Designing a minibinder against uracil phosphoribosyltransferase

The target was a bacterial uracil phosphoribosyltransferase, with this sequence: MQIHLLNTNNSILMQFVAELRDIHIQSDRARFRKNIERIGQIMAYEISKQLEWKTVEITTPLGTHQSKQLAEQPVLATILRAGLSMHQGLLEFFDHADCAFISAYRKHHHNTHDFDIVVEYLACPNIEGKTLLLIDPMLATGQSIELTYKAILQRGTPKHLHIVSLIGSAEGVNYLKEKLPHATLWLADMDDTLNEDGYIIPGLGDAGDLSFGEKI

The starting design was a 66-residue minibinder: MRLTSRFERGRMTATVTVDDNGSPDPDDNRINLRLHANEDVDEDAVDAFMRDSFREAFRRQDEARQ

The predicted pose of the binder on its target:
Amino acid sequence: MQIHLLNTNNSILMQFVAELRDIHIQSDRARFRKNIERIGQIMAYEISKQLEWKTVEITTPLGTHQSKQLAEQPVLATILRAGLSMHQGLLEFFDHADCAFISAYRKHHHNTHDFDIVVEYLACPNIEGKTLLLIDPMLATGQSIELTYKAILQRGTPKHLHIVSLIGSAEGVNYLKEKLPHATLWLADMDDTLNEDGYIIPGLGDAGDLSFGEKI
Amino acid sequence: MRLTSRFERGRMTATVTVDDNGSPDPDDNRINLRLHANEDVDEDAVDAFMRDSFREAFRRQDEARQ
């Protein structure tokens, strides 16, 4: 698995992530969403370097130029609801991308070894042979990302899978290395541990709730 | 048209709903699934059952539309 951790050098990305974490700043919901959009744009720039490009001849008012264009737009697959702000940032740069939206989770039954897989919503274009960007801001255990990918495979097999997250855990990264070894992983930041409820520590809290309000 | 299909394989069950939103284009489908299994079932078997359930639900939707 190829892993790109974008905090290895000082950049404005780190300041945006710091504001997402900061309990005194993150309460400004509009700014919280905007900072995730900004990070999504930065990540789109970095991801585009790994995509395929073609040379095209363009006409300017003064002549012609041999320029570069993406050979193919990626498909943006967004995990609801937490992924929406990062989706918007990526879409601003991949502005011809088709979009997919998914809500899926595994639910374990109390007192048994039974579980449910629930796909509450899935709307996805044909992804056969395409580059897929799977967007979830929090890579905690990695289980929801894997499940969501498996649900999307009913729409085809992508040529390339990129997993795009704000903050990952060491556990989640190791899980995806085992389960999705051919995927490319993009992280703005990484933390060492999960708590007993599966939250990233120190993390930032619940990205969905901080962006859009608490769920009932 | 919205069609709900139910499937069983061993101890696993699945319910899949496909809503085509009045469109023949599969890209316009809205889909949900609920799959029940036990942790003793091999994960590859769960994955295959989920994939097969989605596939058959789409086939039934297409057939019923005709």

All structures and effects on binding were computed rather than measured, with each outcome judged from the predicted interface.

D47A, placed in the starting design, was predicted to be unfavorable to binding. Asp47, on the binder's helix, had formed a salt bridge with the target's Lys150. Alanine still touched the lysine but offered it no countercharge, which probably explained the setback. New contacts from the binder's Met50 and Phe54 did not compensate, and the starting design was kept.

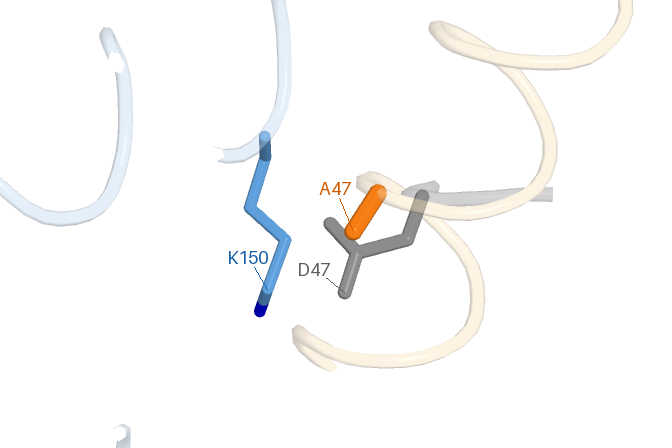
D47A beside the target's Lys150, with the old side chain in gray, the new one in orange and the target in blue. Throughout, dashed lines are the polar contacts of just the one model drawn; the text counts only contacts that most of the models share.

The P26S/R30K/E39A/D47E variant was modelled to bind worse than the starting design. Lys30 and Glu47 in the binder kept the partners of the residues they replaced, but Ala39 gave up side-chain hydrogen bonds to the target's His108 and His113, along with contact to Phe115. Next to the replaced proline, the binder's Asp27 also let go of the target's Pro125, Asn126 and Arg155. Either loop could have been responsible, and none of the four replacements was retained.

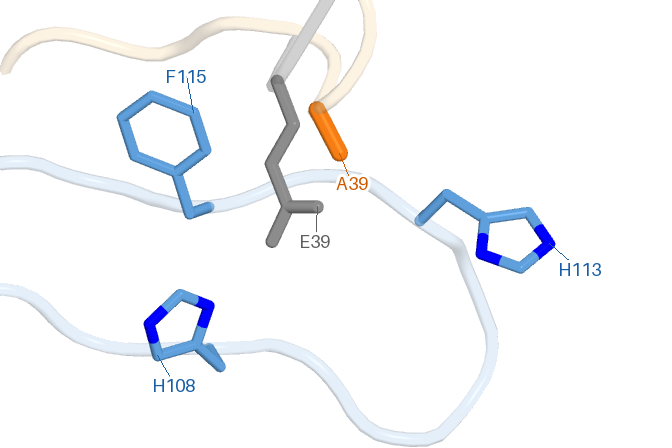
E39A with the target's His108, His113 and Phe115.

Introduced into the starting design, E39D left the predicted affinity about the same. The shorter acid lost the same contacts that alanine had, while keeping its backbone hydrogen bond and packing with the target's His113. The reach of the binder's Glu39 therefore seemed dispensable, suggesting that the previous variant had suffered from something other than those lost contacts. Glutamate stayed.

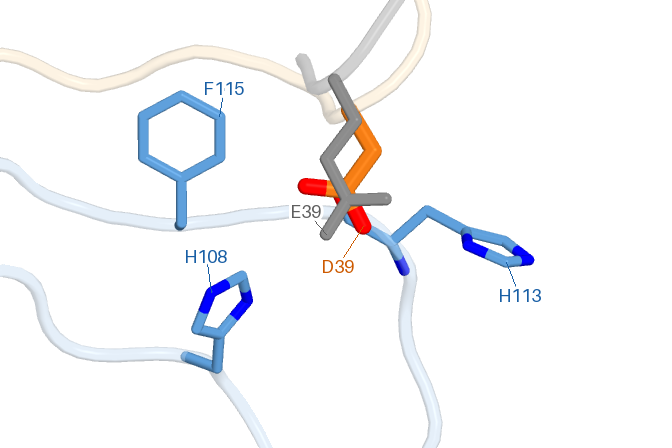
E39D with the target's His108, His113 and Phe115.

I31Y/L35A/V46I/F54M appeared strongly unfavorable to predicted binding relative to the start, and was dropped. The binder's third strand still paired with the target's strand through backbone hydrogen bonds, but neither Ala35 nor the nearby Leu33 lay against the target's Ile117 any longer. On the binder's helix, Met54 lacked the phenylalanine's contact with the target's Ala151. A new hydrogen bond from Tyr31 to the backbone of that alanine, and closer packing of Ile46 with the target's Phe115, were not enough. Uncovering Ile117 was a plausible cause, although it was not isolated.

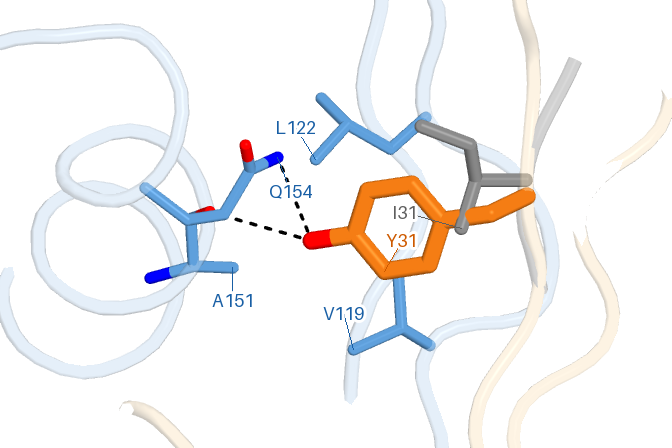
I31Y among the target's Val119, Leu122, Ala151 and Gln154.

The L35Y variant was predicted to bind far worse than the starting design. The binder's Leu35 had both hydrogen-bonded to the target's Ile117 through the backbone and nestled against its side chain. With tyrosine, the binder could not be placed reliably, so there were no new contacts to interpret. A rigid ring tipped with a hydroxyl may simply have been too large and polar for a site that suited leucine.

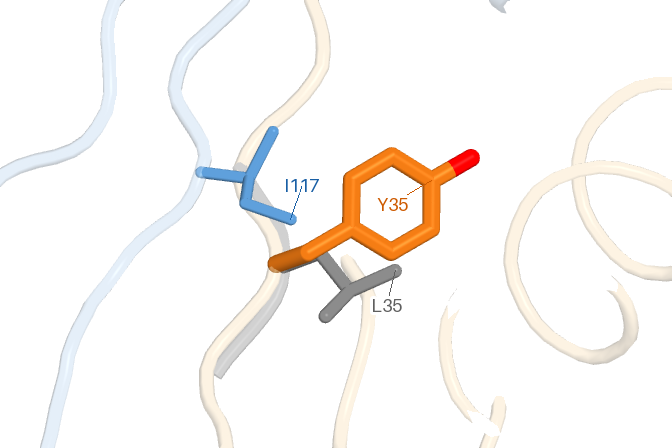
L35Y beside the target's Ile117.

N32Q improved the computed affinity over the start and became the best design so far. Asn32, on the binder's third strand, had only grazed the target's Val119 and Glu120. Glutamine carries the same amide one methylene farther out, and it formed a hydrogen bond to the backbone of Glu120. That extra tie between the strands apparently outweighed the loss of a hydrogen bond from the binder's Glu39 to the target's His113.

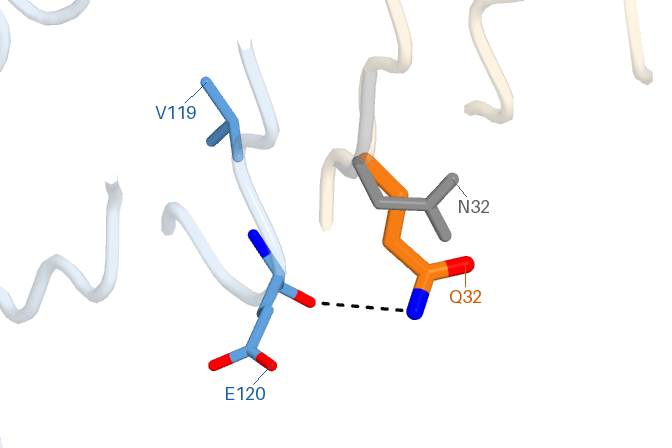
N32Q with the target's Val119 and Glu120.

Placed in the design carrying Gln32, L35K was computed to be highly unfavorable to binding. Once again, no trustworthy arrangement of the complex emerged. Lysine would have brought a charge to the spot where the binder's leucine had met the target's nonpolar Ile117, and stripping water from a charged group is costly. Leucine was kept.

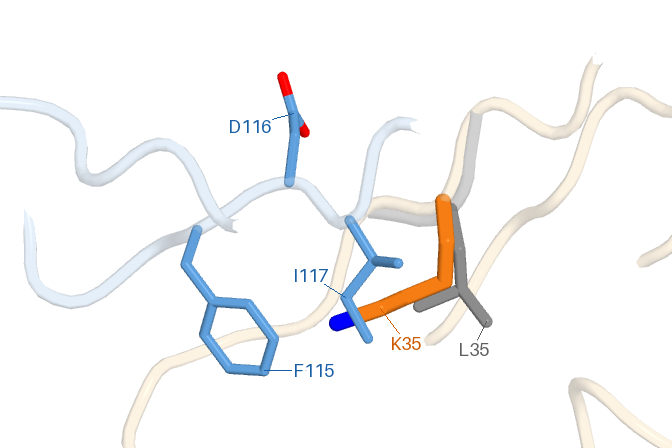
L35K, laid onto the earlier design's pose, with the target's Phe115, Asp116 and Ile117.

The F54Y variant was expected to bind worse than the best design so far. From the binder's helix, Phe54 had touched both Ala151 and Gln154 on a target helix, whereas tyrosine touched only Gln154. The added hydroxyl perhaps kept the ring from settling into its largely nonpolar surroundings, and the replacement was discarded.

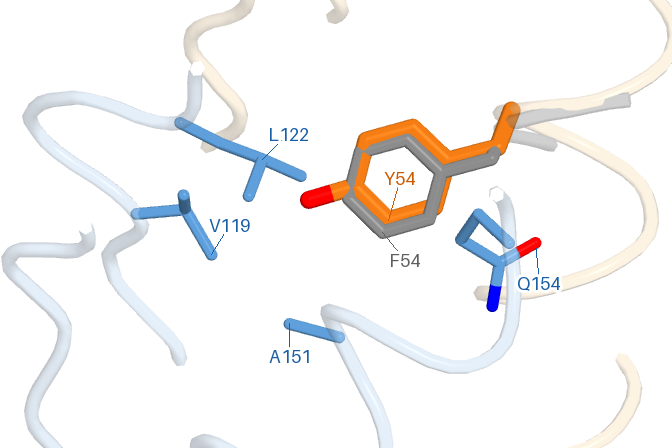
F54Y among the target's Val119, Leu122, Ala151 and Gln154.

Introduced alongside Gln32, R30V gave a better predicted affinity and was carried forward. Arginine and valine at this position on the binder's third strand both rested against the target's Tyr121, and the only new contact lay elsewhere, between the binder's Phe58 and the target's Arg155. The local contacts thus explained little. Valine's preference for strands may have helped, as may a compact nonpolar surface against the tyrosine ring.

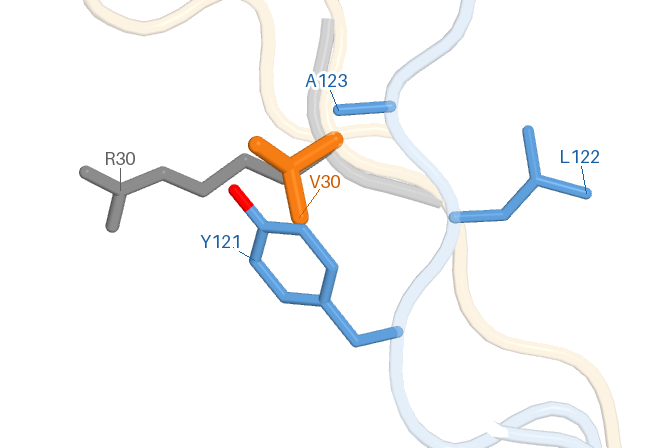
R30V with the target's Tyr121, Leu122 and Ala123.

In the R30V/N32Q design, F58R seemed inconsequential for predicted binding. Phe58, on the binder's helix, had leaned on the target's Gln154 and Arg155. Arginine hydrogen-bonded to Gln154 and still touched Arg155, but brought two positive charges close together, while the binder's Ile31 lost its packing with the target's Leu122. Gains and costs may have cancelled, and this variant was not adopted.

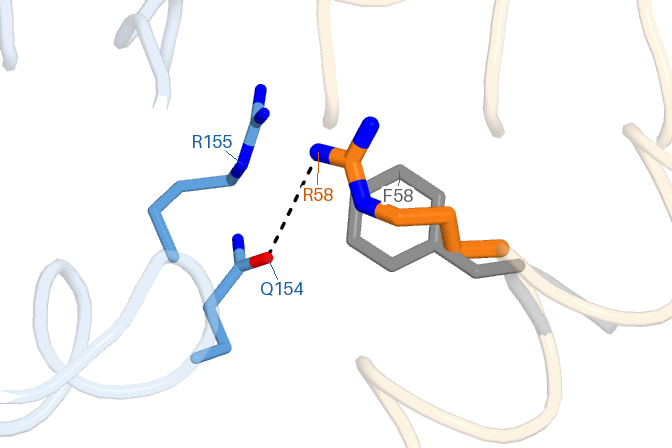
F58R with the target's Gln154 and Arg155.

The L35M/A37L/E39T/F54I variant was modelled to bind much worse than the R30V/N32Q design. The binder's Met35 kept its backbone bond to the target's Ile117 but lost the side-chain contact, and Ile54 did not reach the target's Ala151. The binder's Glu43 also traded its salt bridge with the target's Arg106 for one with Lys179, coming close to the like-charged Glu146. New contacts from Leu37 to the target's Ile117 and from Thr39 to the target's His113 backbone did not rescue it. Blame could not be assigned, though the result again fitted a need for leucine at binder position 35.

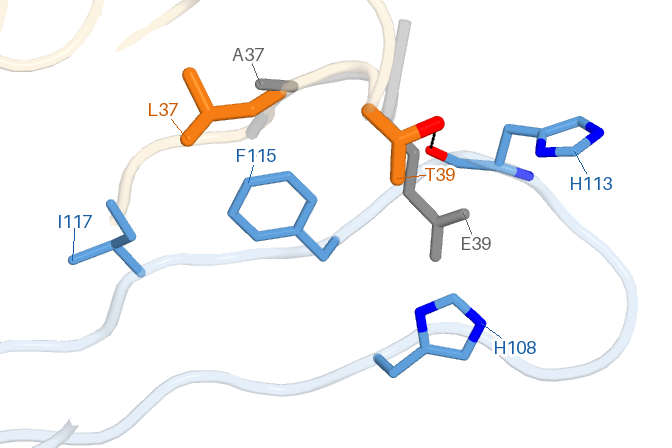
E39T and A37L with the target's His108, His113, Phe115 and Ile117.

Introduced into the R30V/N32Q design, L33M/R34V/F54M/F58R raised the predicted affinity, and all four replacements were carried forward. On the binder's strand, Met33 preserved the contacts with the target's Ile117 and Val119, while Val34 gave up a salt bridge to the target's Asp116. On the helix, Met54 left the target's Ala151 but reached Val119 and Leu122 as well as Gln154, and Arg58 behaved as it had alone. The binder's Met50 now covered Ala151, and its Arg51 met the target's Leu153. Against this, the binder's Ile31 lost its packing with Leu122, and its Asp47 came near the target's acidic Glu146.

Flexible methionines may have fitted better between the target's strand and helix. No single replacement could take the credit, however: F58R had been neutral alone, and F54M had also appeared in a much poorer combination.

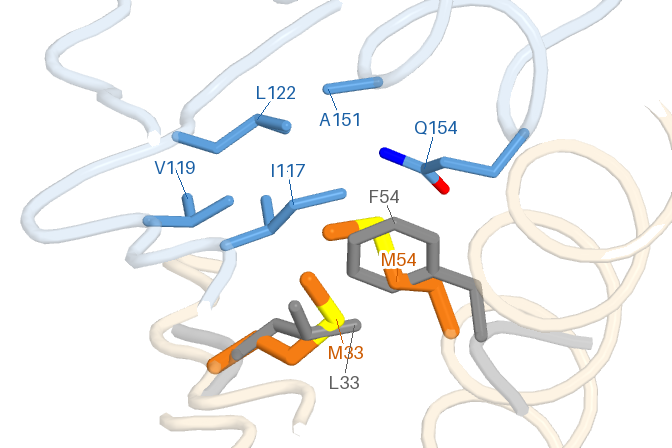
F54M and L33M among the target's Ile117, Val119, Leu122, Ala151 and Gln154.

R58N, placed in this new best design so far, appeared to make little difference to computed binding. Asparagine kept the hydrogen bond to the target's Gln154 and shed both the contact with Arg155 and the charge repulsion, while the binder's Ile31 regained its packing with the target's Leu122. Binder position 58 seemed to accept quite different chemistries, and arginine remained.

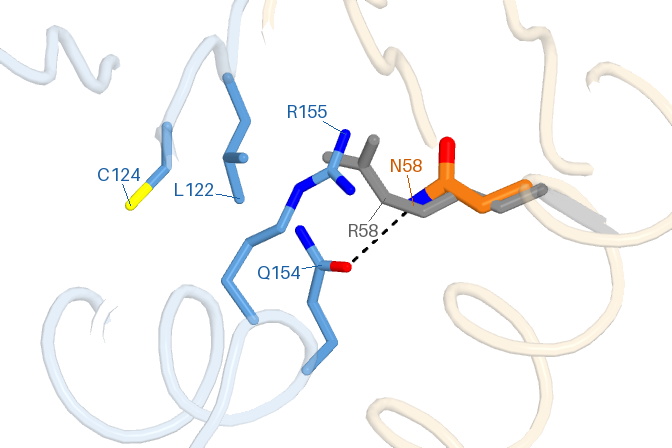
R58N with the target's Leu122, Cys124, Gln154 and Arg155.

The V34A variant was predicted to bind about as well as the best design so far. The binder's Val34 had only brushed the target's Asp116 and Ile117, and alanine retained a glancing contact with the latter. There was presumably little to lose by trimming this side chain, and valine was left in place.

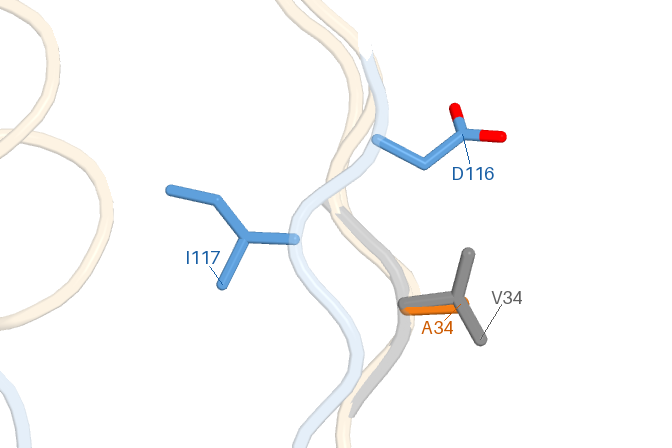
V34A with the target's Asp116 and Ile117.

With V30I, the modelled affinity of the best design so far was conserved. Isoleucine lay against the target's Tyr121 just as valine had. Both are nonpolar, beta-branched residues that suit a strand, and the extra carbon found no new partner, so the binder kept Val30.

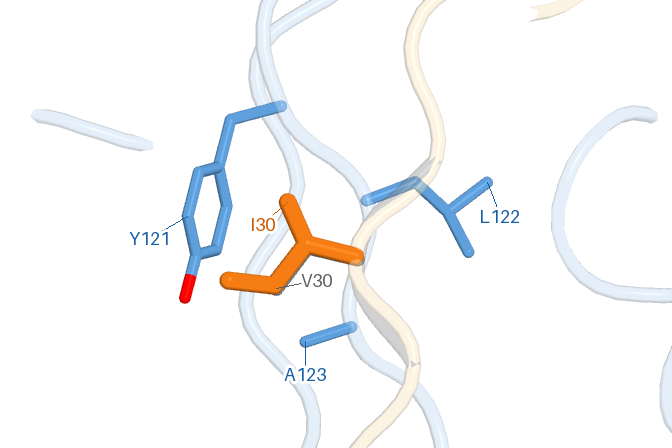
V30I with the target's Tyr121, Leu122 and Ala123.

P26A/D27F/I31V/D47E, added to the best design so far, was predicted to be very unfavorable to binding and was set aside. The binder's placement became too uncertain to read contacts from. Its Asp27 had touched the target's Pro125, hydrogen-bonded to the Asn126 backbone and formed a salt bridge with Arg155. A phenylalanine side chain could supply neither polar interaction, which made D27F a reasonable suspect, but the other three replacements could not be cleared.

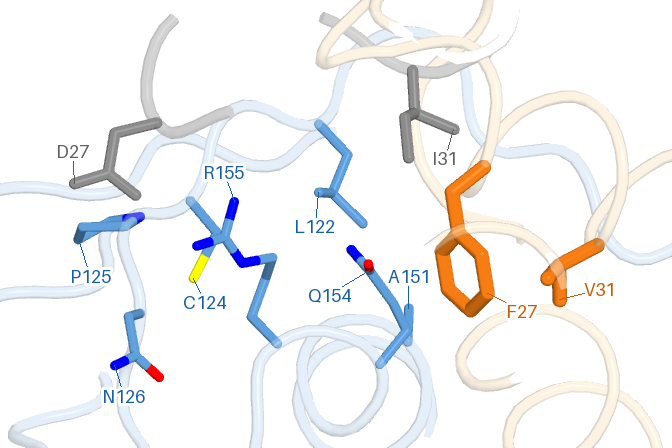
D27F and I31V, laid onto the earlier design's pose, with target residues including Leu122, Pro125, Asn126 and Arg155.

The M33S variant was computed to bind about as well as the best design so far. Serine lost the methionine's contact with the target's Ile117 but kept both the backbone hydrogen bond and the contact with Val119. A large side chain at binder position 33 thus seemed unnecessary, which argued against Met33 as the main source of the earlier gain. With nothing gained, methionine stayed.

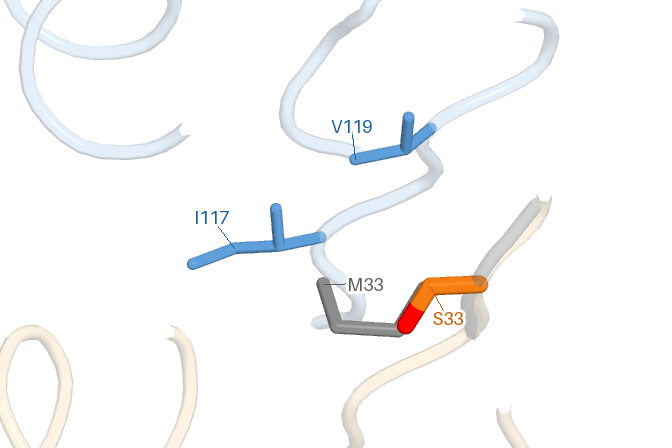
M33S with the target's Ile117 and Val119.

The best design overall carried R30V/N32Q/L33M/R34V/F54M/F58R. Its interface was modelled with confidence, and it was predicted to bind far better than the start. Its sequence was: MRLTSRFERGRMTATVTVDDNGSPDPDDNVIQMVLHANEDVDEDAVDAFMRDSMREARRRQDEARQ

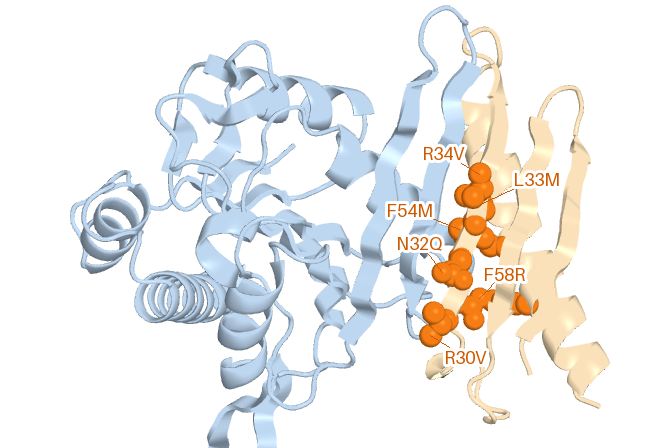
The whole final complex, with the target in pale blue, the binder in pale orange and the side chains that differ from the start as orange spheres.

Taken together, the predictions favored a binder that laid a strand along the target's own, with backbone hydrogen bonds from binder positions 31, 33, 35, 37 and 39 to the target's Leu122, Val119, Ile117, Phe115 and His113, respectively. The clearest side-chain preference was for leucine at 35, against the target's Ile117. Valine or isoleucine suited binder position 30, beside the target's Tyr121, and glutamine at 32 had the length to reach the target's Glu120 backbone.

On the binder's helix, the predictions favored aspartate at 47 to pair with the target's Lys150, and nonpolar side chains at 50 and 54. Methionine at 54 did well in the combination where it reached the target's Val119 and Leu122. The binder's loop residue Asp27, facing the target's Arg155, also looked worth keeping, although that evidence came only from combined replacements. Binder positions 33, 34, 39 and 58 tolerated the single replacements tried. The changes to avoid, by these predictions, were removing the acid at 47, adding a hydroxyl to the ring at 54 and, above all, replacing Leu35, particularly with tyrosine or lysine.